A lone tryptophan sits on a strand of the ribosomal silencing factor RsfS from Helicobacter, in a site that mixes oily and aromatic side chains with acidic ones. This protein is our target, and the design facing it is a helical minibinder of 64 residues.

Target: MNQALAKRTQAIAAALDEKKAQDIEIFDVEESEYITDSVVIATALAGKHSYALLDHLKTACKDEKFYHTDEESEDWIIADLGEIMVHIFTDNTRKRFNLEEFLRDHFVRG

Starting binder: QSDPERFLQVVKEVREENVRKKAPRKSVMLTEKLLSAAENGKMSMDEIEMNTKILRVLLAFLRR

In silico complex, binder last:
Amino acid sequence: MNQALAKRTQAIAAALDEKKAQDIEIFDVEESEYITDSVVIATALAGKHSYALLDHLKTACKDEKFYHTDEESEDWIIADLGEIMVHIFTDNTRKRFNLEEFLRDHFVRG
Amino acid sequence: QSDPERFLQVVKEVREENVRKKAPRKSVMLTEKLLSAAENGKMSMDEIEMNTKILRVLLAFLRR
């Protein structure tokens, strides 16, 4: 992951942490077949917290362009920031889908 | 519309958009990798649902 992208990704993770997101993980998938270059995954404490986390990202990360957000379900919000994809899950949904393992198995090189 | 039908419809839309936009190799390979896994029975129902949502995000990315 290049330094500019790493800095942006860390700022996003810090914003999520500031608003009390849990279990924040960053995946460097730049050299993979994945659609973005970095992925941030975080857990919300509850469904309303998921929306609060997204709102906080938009407010705290003013220099980021939010191209698309999938907010249909509070259990899993996706924000497309171009090179960075942010996933906000509730705990049960995160465990159910296990996106981290899927990314590690198919897209993260060793 | 069932989860497998939803998945295949999104794959079809992404494939069409990949061609129309002359999408980079990365987008084409991801799409075909996911389709192949589903067709070979290597994708659970949860994974089908997960990858449908991921592909919808890819579709939105291609369309911007």
């Amino acid at each position: 992951m290049n330094q500019a992208l790493a800095k942006r990704t860390q700022a996003i993770a810090a914003a999520l942490d500031e608003k009390k997101a849990q279990d924040i993980e960053i995946f460097d998938v730049e050299e993979s077949e994945y659609i973005t270059d970095s992925v941030v995954i975080a857990t919300a404490l509850a469904g309303k917290h998921s929306y609060a986390l997204l709102d906080h990202l938009k407010t705290a990360c003013k220099d980021e362009k939010f191209y698309h957000t999938d907010e249909e379900s509070e259990d899993w919000i996706i924000a497309d920031l171009g090179e960075i994809m942010v996933h906000i899950f509730t705990d049960n949904t995160r465990k159910r889908f296990n996106l981290e393992e899927f990314l590690r198995d198919h897209f993260v090189r060793g | 519309q069932s989860d497998p039908e939803r998945f295949l419809q999104v794959v079809k839309e992404v494939r069409e958009e990949n061609v129309r936009k002359k999408a980079p190799r990365k987008s084409v390979m991801l799409t075909e990798k996911l389709l192949s896994a589903a067709e070979n029975g290597k994708m659970s129902m949860d994974e089908i649902e997960m990858n449908t949502k991921i592909l919808r995000v890819l579709l939105a990315f291609l369309r911007r």

Every structure and every effect on binding here comes from computation, not experiment.

The binder's second helix lies against the target loop carrying Glu33, Tyr34 and Ile35. Its third helix runs from the target's Arg96 and Phe97 across the strands that hold Asp70, Ile78 and that tryptophan, Trp76. Each variant makes one substitution in the current lead, the best design so far, and is compared with it. We begin with the starting binder in that role.

## Variant 1: binder Lys53

Q: Which label fits the prediction for leucine in place of Lys53: beneficial, detrimental or neutral?

A: Detrimental. This third-helix lysine forms a salt bridge with the target's Asp70, hydrogen-bonds to the backbone of Trp76, and rests against both residues and Ile78. With leucine, the binder cannot be placed reliably, so we have no new contacts to explain the loss.

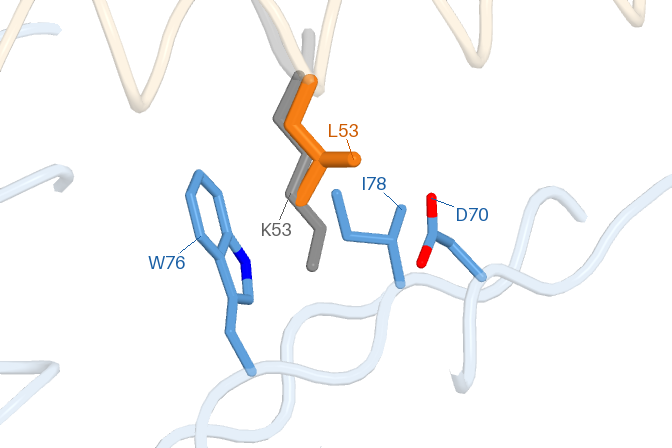
Leucine (orange) replaces the binder's Lys53 (gray) near target Asp70, Trp76 and Ile78 (blue). Each close-up shows one of several predicted models, with close polar atoms joined by dashes; a bond that most other predictions lack is treated as absent in the text.

## Variant 2: binder Lys53

Q: Is alanine in place of Lys53 predicted to harm binding?

A: No, it is likely neutral. Alanine keeps only the contact with target Trp76. Elsewhere, binder Ile54 gains the target's His87, while binder Val57 loses Met85. The salt bridge appears dispensable, but a tie leaves the current lead in place.

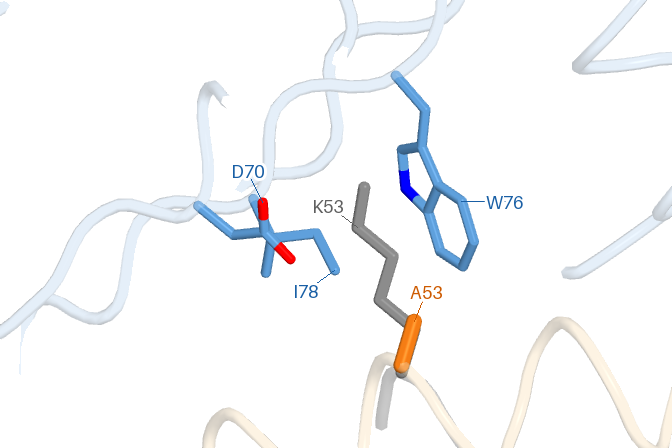
Alanine replaces Lys53 near target Asp70, Trp76 and Ile78.

## Variant 3: binder Phe61

Q: Does arginine in place of Phe61 leave predicted binding unchanged?

A: No, it goes up sharply. Near the end of the third helix, phenylalanine only grazes the target's Asp80 and Gly82. Arginine forms a salt bridge with Asp80 and lies against Gly82, hydrogen-bonding to its backbone. A long, positive side chain plausibly satisfies polar groups that the ring cannot. Binder Ile54 and Val57 also gain contacts, and this variant becomes the current lead.

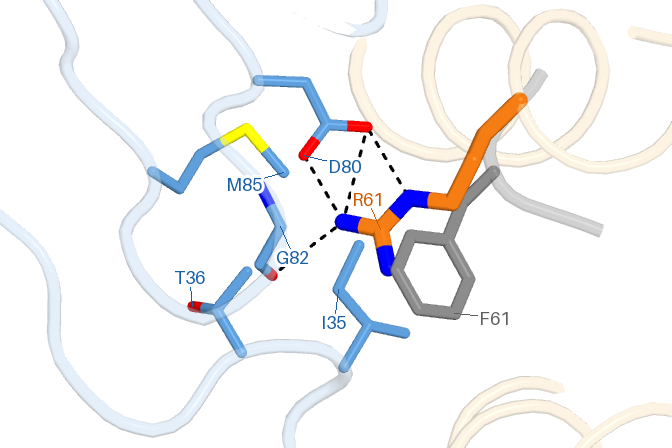
Arginine replaces Phe61 near target Asp80 and Gly82.

## Variant 4: binder Lys53

Q: With isoleucine in place of Lys53, is modelled binding better or worse than the current lead's?

A: Neither; it looks about equal. Isoleucine touches target Trp76 but gives up the backbone hydrogen bond, the Asp70 salt bridge and the Ile78 contact. Once more the charge seems optional. Lysine stays.

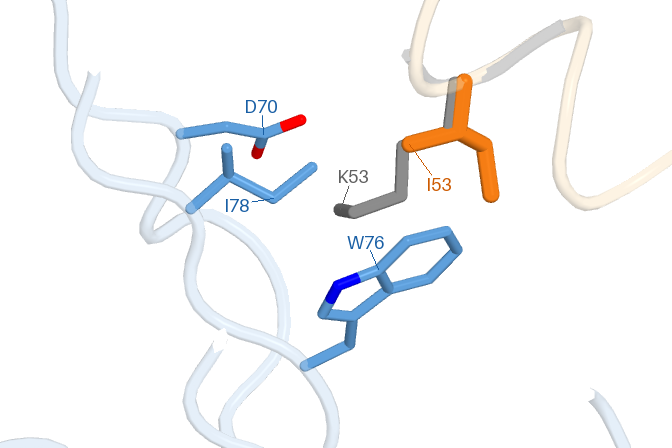
Isoleucine replaces Lys53 near target Asp70, Trp76 and Ile78.

## Variant 5: binder Asp46

Q: Weaker or stronger: predicted binding with tyrosine in place of Asp46?

A: Weaker. Early in the third helix, aspartate pairs with the target's Arg96 and touches Phe97. Tyrosine lies against both but carries no charge, and binder Glu49 loses its own salt bridge to Arg96. Ring packing apparently cannot repay the lost charge pairing.

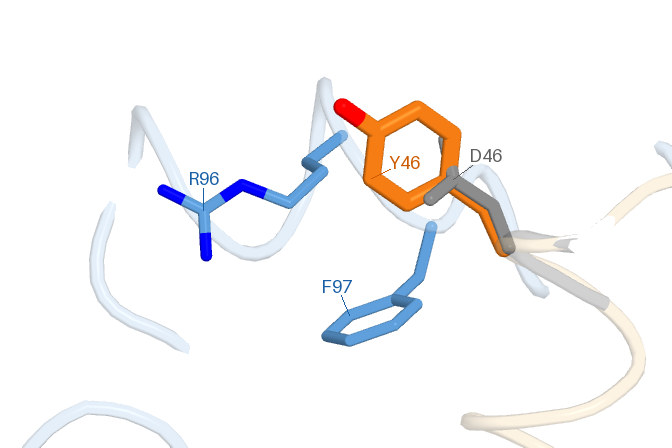
Tyrosine replaces Asp46 beside target Arg96 and Phe97.

## Variant 6: binder Asn51

Q: Is serine in place of Asn51 computed to be beneficial, detrimental or neutral?

A: Detrimental. This third-helix asparagine leans on the target's Phe102, which the shorter serine hardly reaches. Binder Leu34 also loses that ring, and binder Ile54 loses target Trp76 and His87. Even a polar residue, it seems, can support the packing around it.

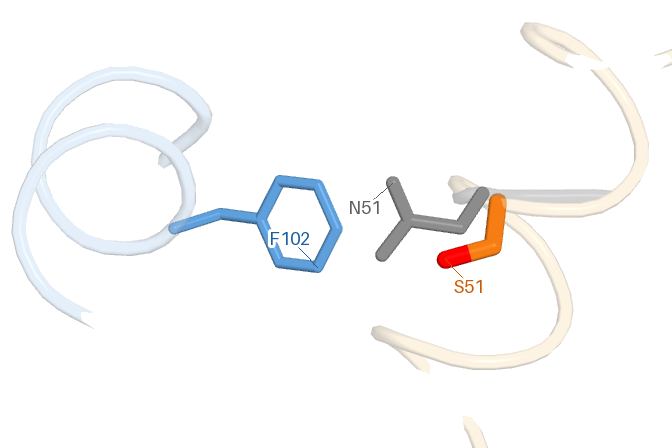
Serine replaces Asn51 beside target Phe102.

## Variant 7: binder Lys53

Q: With Arg61 now in the binder, is leucine in place of Lys53 expected to harm binding?

A: Yes, it is likely harmful. Leucine stays against target Trp76 and Ile78 without lysine's salt bridge or hydrogen bond, and binder Ile54 slips off Trp76. Alanine and isoleucine shed the same polar bonds at no evident cost, so leucine's shape is the likelier problem.

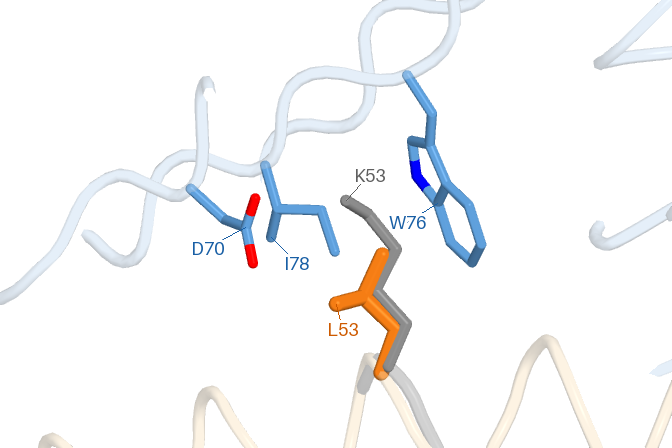
Leucine replaces Lys53 near target Asp70, Trp76 and Ile78.

## Variant 8: binder Lys33

Q: Does isoleucine in place of Lys33 leave computed binding unchanged?

A: Yes, essentially. From the second helix, lysine makes a salt bridge to the target's Glu33, hydrogen-bonds to the His106 backbone and touches His106 and Phe107. Isoleucine simply rests against Glu33 and Phe107, while binder Met43 gains target Phe102. Nonpolar contact may offset the lost bonds. We keep lysine.

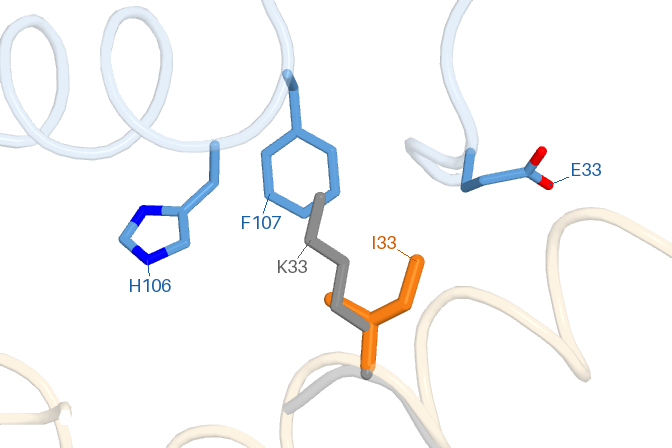
Isoleucine replaces Lys33 among target Glu33, His106 and Phe107.

## Variant 9: binder Asn51

Q: Does aspartate in place of Asn51 leave predicted binding better or worse than the current lead's?

A: Far worse. Aspartate is nearly the size of asparagine, yet the contact with target Phe102 dwindles to a graze. Charge is the probable culprit: a carboxylate is costly to pull out of water, and an aromatic ring offers little in return.

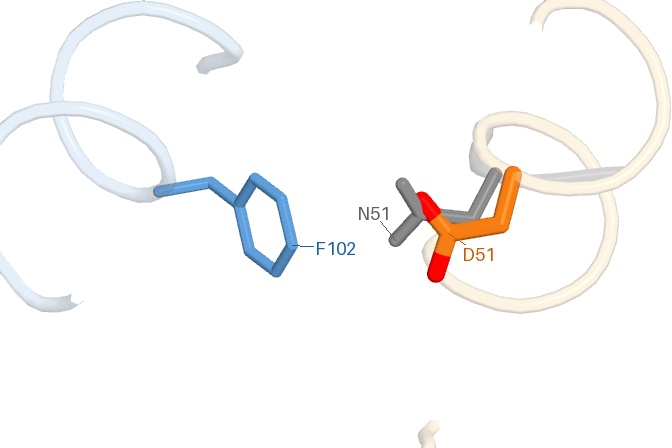
Aspartate replaces Asn51 beside target Phe102.

## Variant 10: binder Arg61

Q: Weaker or stronger: modelled binding with valine in place of Arg61?

A: Much weaker. Valine still touches target Asp80, but the salt bridge and the hold on Gly82 vanish, along with several contacts elsewhere. This suggests that merely touching the acid is no substitute for pairing with it.

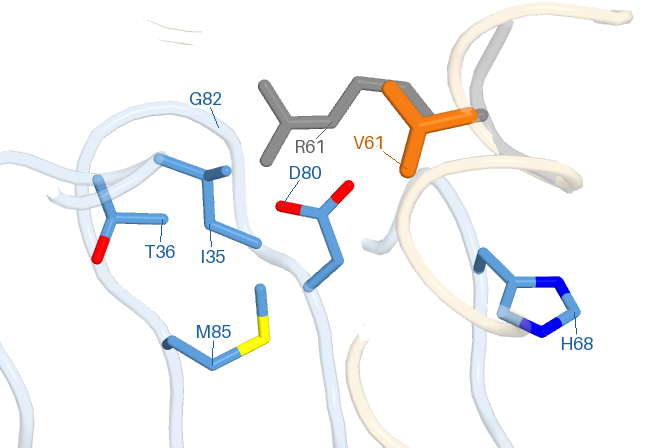
Valine replaces Arg61 near target His68, Asp80 and Gly82.

## Variant 11: binder Glu47

Q: Which predicted label goes to serine in place of Glu47: beneficial, detrimental or neutral?

A: Detrimental. Glutamate extends from the third helix to lie against target Phe102, and serine scarcely brushes it. With no salt bridge to the target at stake, the useful feature is probably glutamate's length, which lets its methylene groups meet the ring.

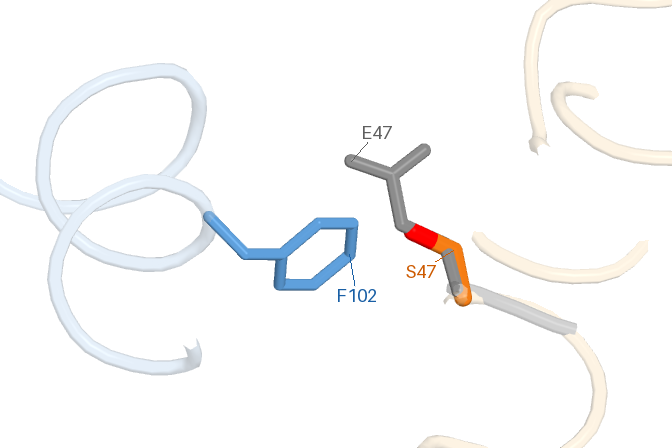
Serine replaces Glu47 beside target Phe102.

## Variant 12: binder Arg61

Q: Is glutamine in place of Arg61 predicted to harm binding?

A: Yes, and severely. Glutamine hydrogen-bonds to target Asp80 but lacks the salt bridge and both interactions with Gly82. Binder Lys26 and Leu30 also lose contacts. Polarity seems insufficient without arginine's charge and reach.

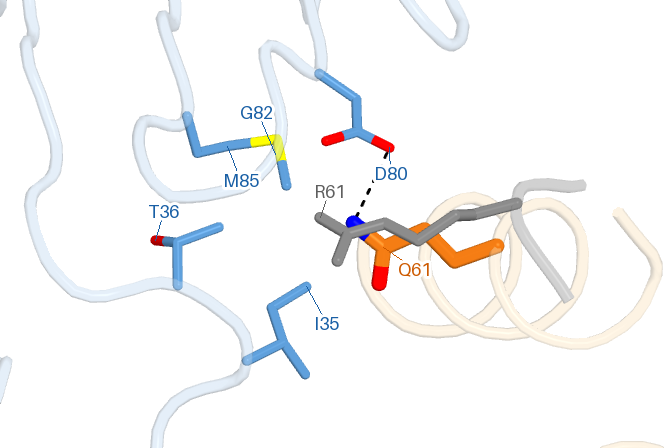
Glutamine replaces Arg61 near target Asp80 and Gly82.

## Variant 13: binder Arg61

Q: Does leucine in place of Arg61 leave modelled binding unchanged?

A: No, it falls steeply. Leucine only skims the target's Ile35 and Asp80, making none of arginine's polar bonds. The contacts that binder Ile54 and Val57 gain alongside arginine disappear too, so Arg61 may help seat this whole stretch of helix.

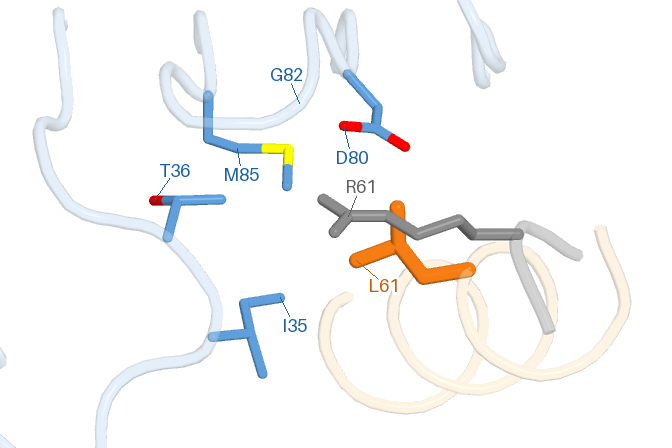
Leucine replaces Arg61 near target Ile35, Asp80 and Gly82.

## Variant 14: binder Ala37

Q: With leucine in place of Ala37, is computed binding better or worse than the current lead's?

A: Better. This second-helix alanine makes no lasting contact with the target, whereas leucine reaches its Phe102 and His106. The larger hydrophobic side chain likely fills empty space beside those rings. This variant becomes the current lead, although binder Arg64 now sits near the target's similarly charged Lys65.

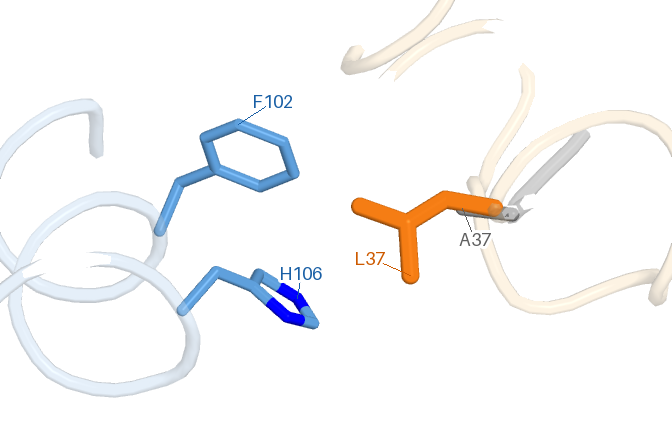
Leucine replaces Ala37 beside target Phe102 and His106.

## Variant 15: binder Arg64

Q: Weaker or stronger: predicted binding with glutamine in place of Arg64?

A: Neither. At the binder's C-terminus, both residues lie against target Tyr67 and hydrogen-bond to its backbone. Glutamine removes the positive charge near target Lys65, so that repulsion presumably costs little. Arginine remains.

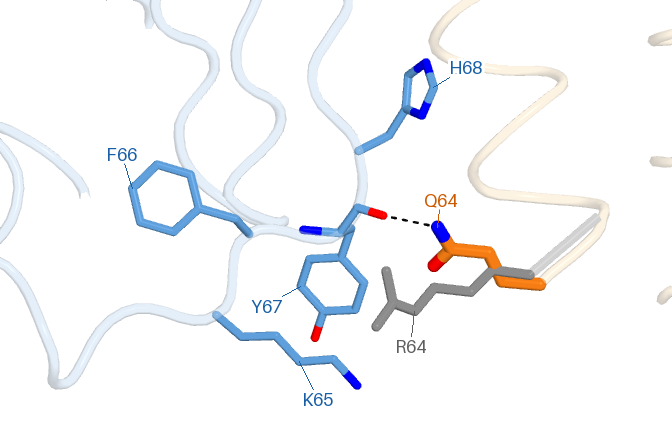
Glutamine replaces Arg64 near target Lys65 and Tyr67.

## Variant 16: binder Arg64

Q: Is lysine in place of Arg64 predicted to be beneficial, detrimental or neutral?

A: Neutral. Lysine preserves both interactions with target Tyr67 and avoids the close approach to Lys65. Three long, polar side chains fare alike here, suggesting a tolerant chain end. The current lead stands.

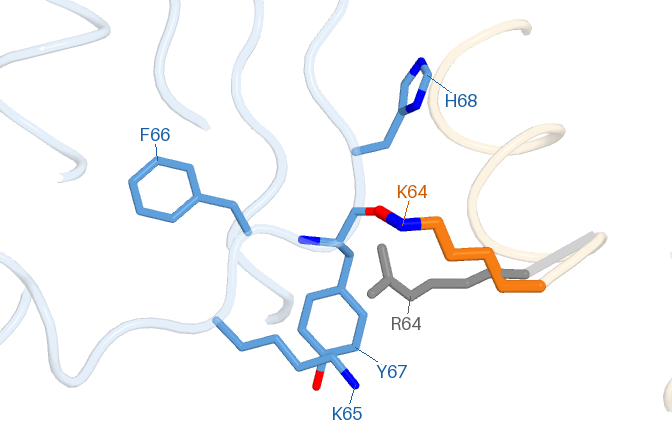
Lysine replaces Arg64 near target Lys65 and Tyr67.

## Variant 17: binder Lys53

Q: Is phenylalanine in place of Lys53 expected to harm binding?

A: Yes, it is likely harmful. The ring contacts target Asp70, Trp76 and Ile78 without lysine's polar bonds, and binder Val57 loses target Asp80. Like leucine, it may put bulk where a slender chain fits better, though the contacts do not fully explain why isoleucine is tolerated.

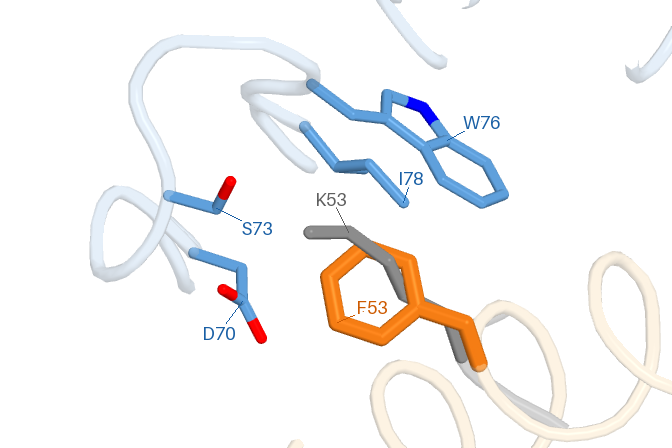
Phenylalanine replaces Lys53 near target Asp70, Ser73, Trp76 and Ile78.

## Variant 18: binder Leu30

Q: Does phenylalanine in place of Leu30 leave predicted binding unchanged?

A: No, it goes up. On the second helix, both side chains nestle against the target's Tyr34, Ile35 and Phe107. With phenylalanine, the main chain also hydrogen-bonds to the backbone of target Glu33, and binder Lys26 gains a bond to that of target Val29. The ring may settle the helix more snugly against this loop. Although binder Ile54 loses target Trp76, this variant becomes the current lead.

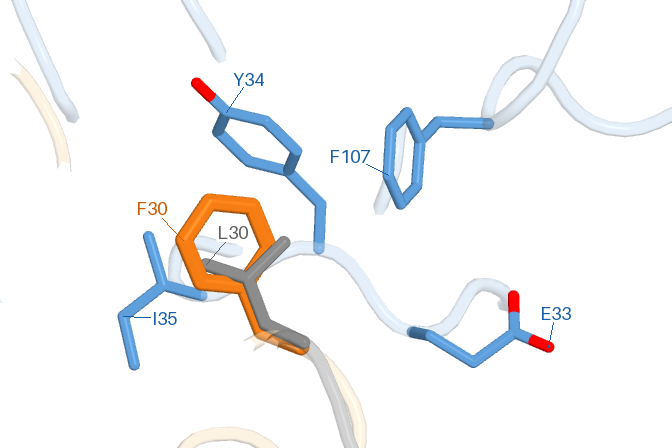
Phenylalanine replaces Leu30 among target Glu33, Tyr34, Ile35 and Phe107.

## Variant 19: binder Val57

Q: Does methionine in place of Val57 leave modelled binding better or worse than the current lead's?

A: Neither; it looks about equal. From the third helix, valine meets the target's His68, Ile78 and Asp80. Methionine keeps these and adds Thr69 and Asp70, but touching polar residues may not repay the cost of ordering a flexible side chain. Valine stays.

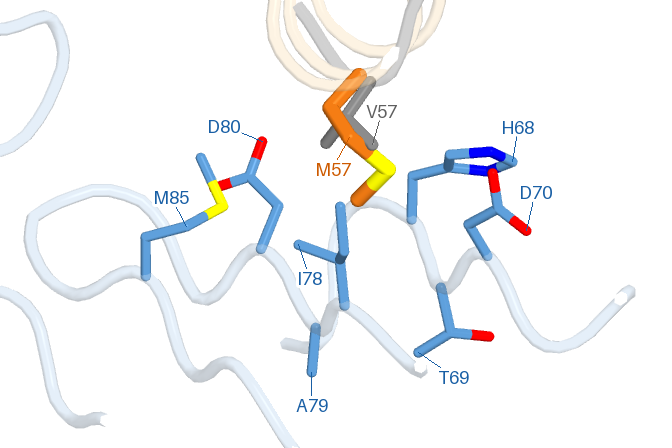
Methionine replaces Val57 near target His68, Thr69, Asp70, Ile78 and Asp80.

## What the target wants

The best design overall is variant 18, with phenylalanine in place of Leu30, leucine in place of Ala37 and arginine in place of Phe61. It is predicted to bind far better than the starting binder, and its interface is modelled with confidence.

Final binder: QSDPERFLQVVKEVREENVRKKAPRKSVMFTEKLLSLAENGKMSMDEIEMNTKILRVLLARLRR

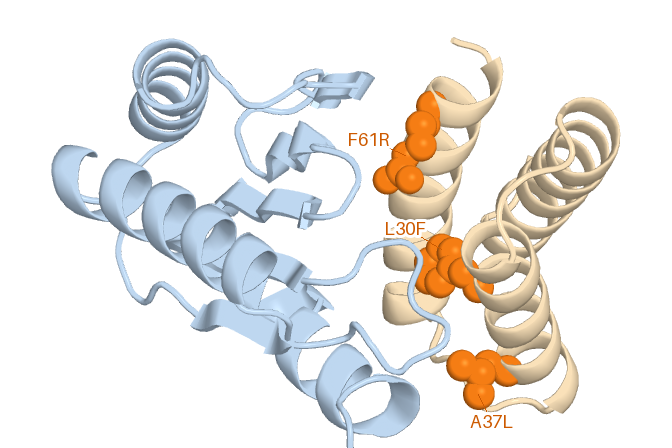
The final complex shows the target in pale blue and the binder in pale orange, with side chains that differ from the start as orange spheres.

Above all, the predictions favor arginine at binder position 61, where it engages both the target's Asp80 and the backbone of Gly82. Phenylalanine, valine, leucine and glutamine all fall far short.

They also favor side chains that reach the target's aromatic residues. Binder Phe30 meets target Tyr34 and Phe107, while binder Leu37, Glu47 and Asn51 gather around target Phe102. Shortening position 47 or 51 to serine is disfavored, and aspartate at 51 especially so. At binder position 46, an aspartate facing target Arg96 is preferred to tyrosine. Binder Lys26 and Met50 make extensive contacts too, though no variant tests them.

There is more freedom at binder positions 33, 57 and 64, where the alternatives tried make little computed difference. Position 53, opposite the target's tryptophan, is only partly free: the predictions favor keeping lysine, or accepting alanine or isoleucine, and avoiding leucine and phenylalanine.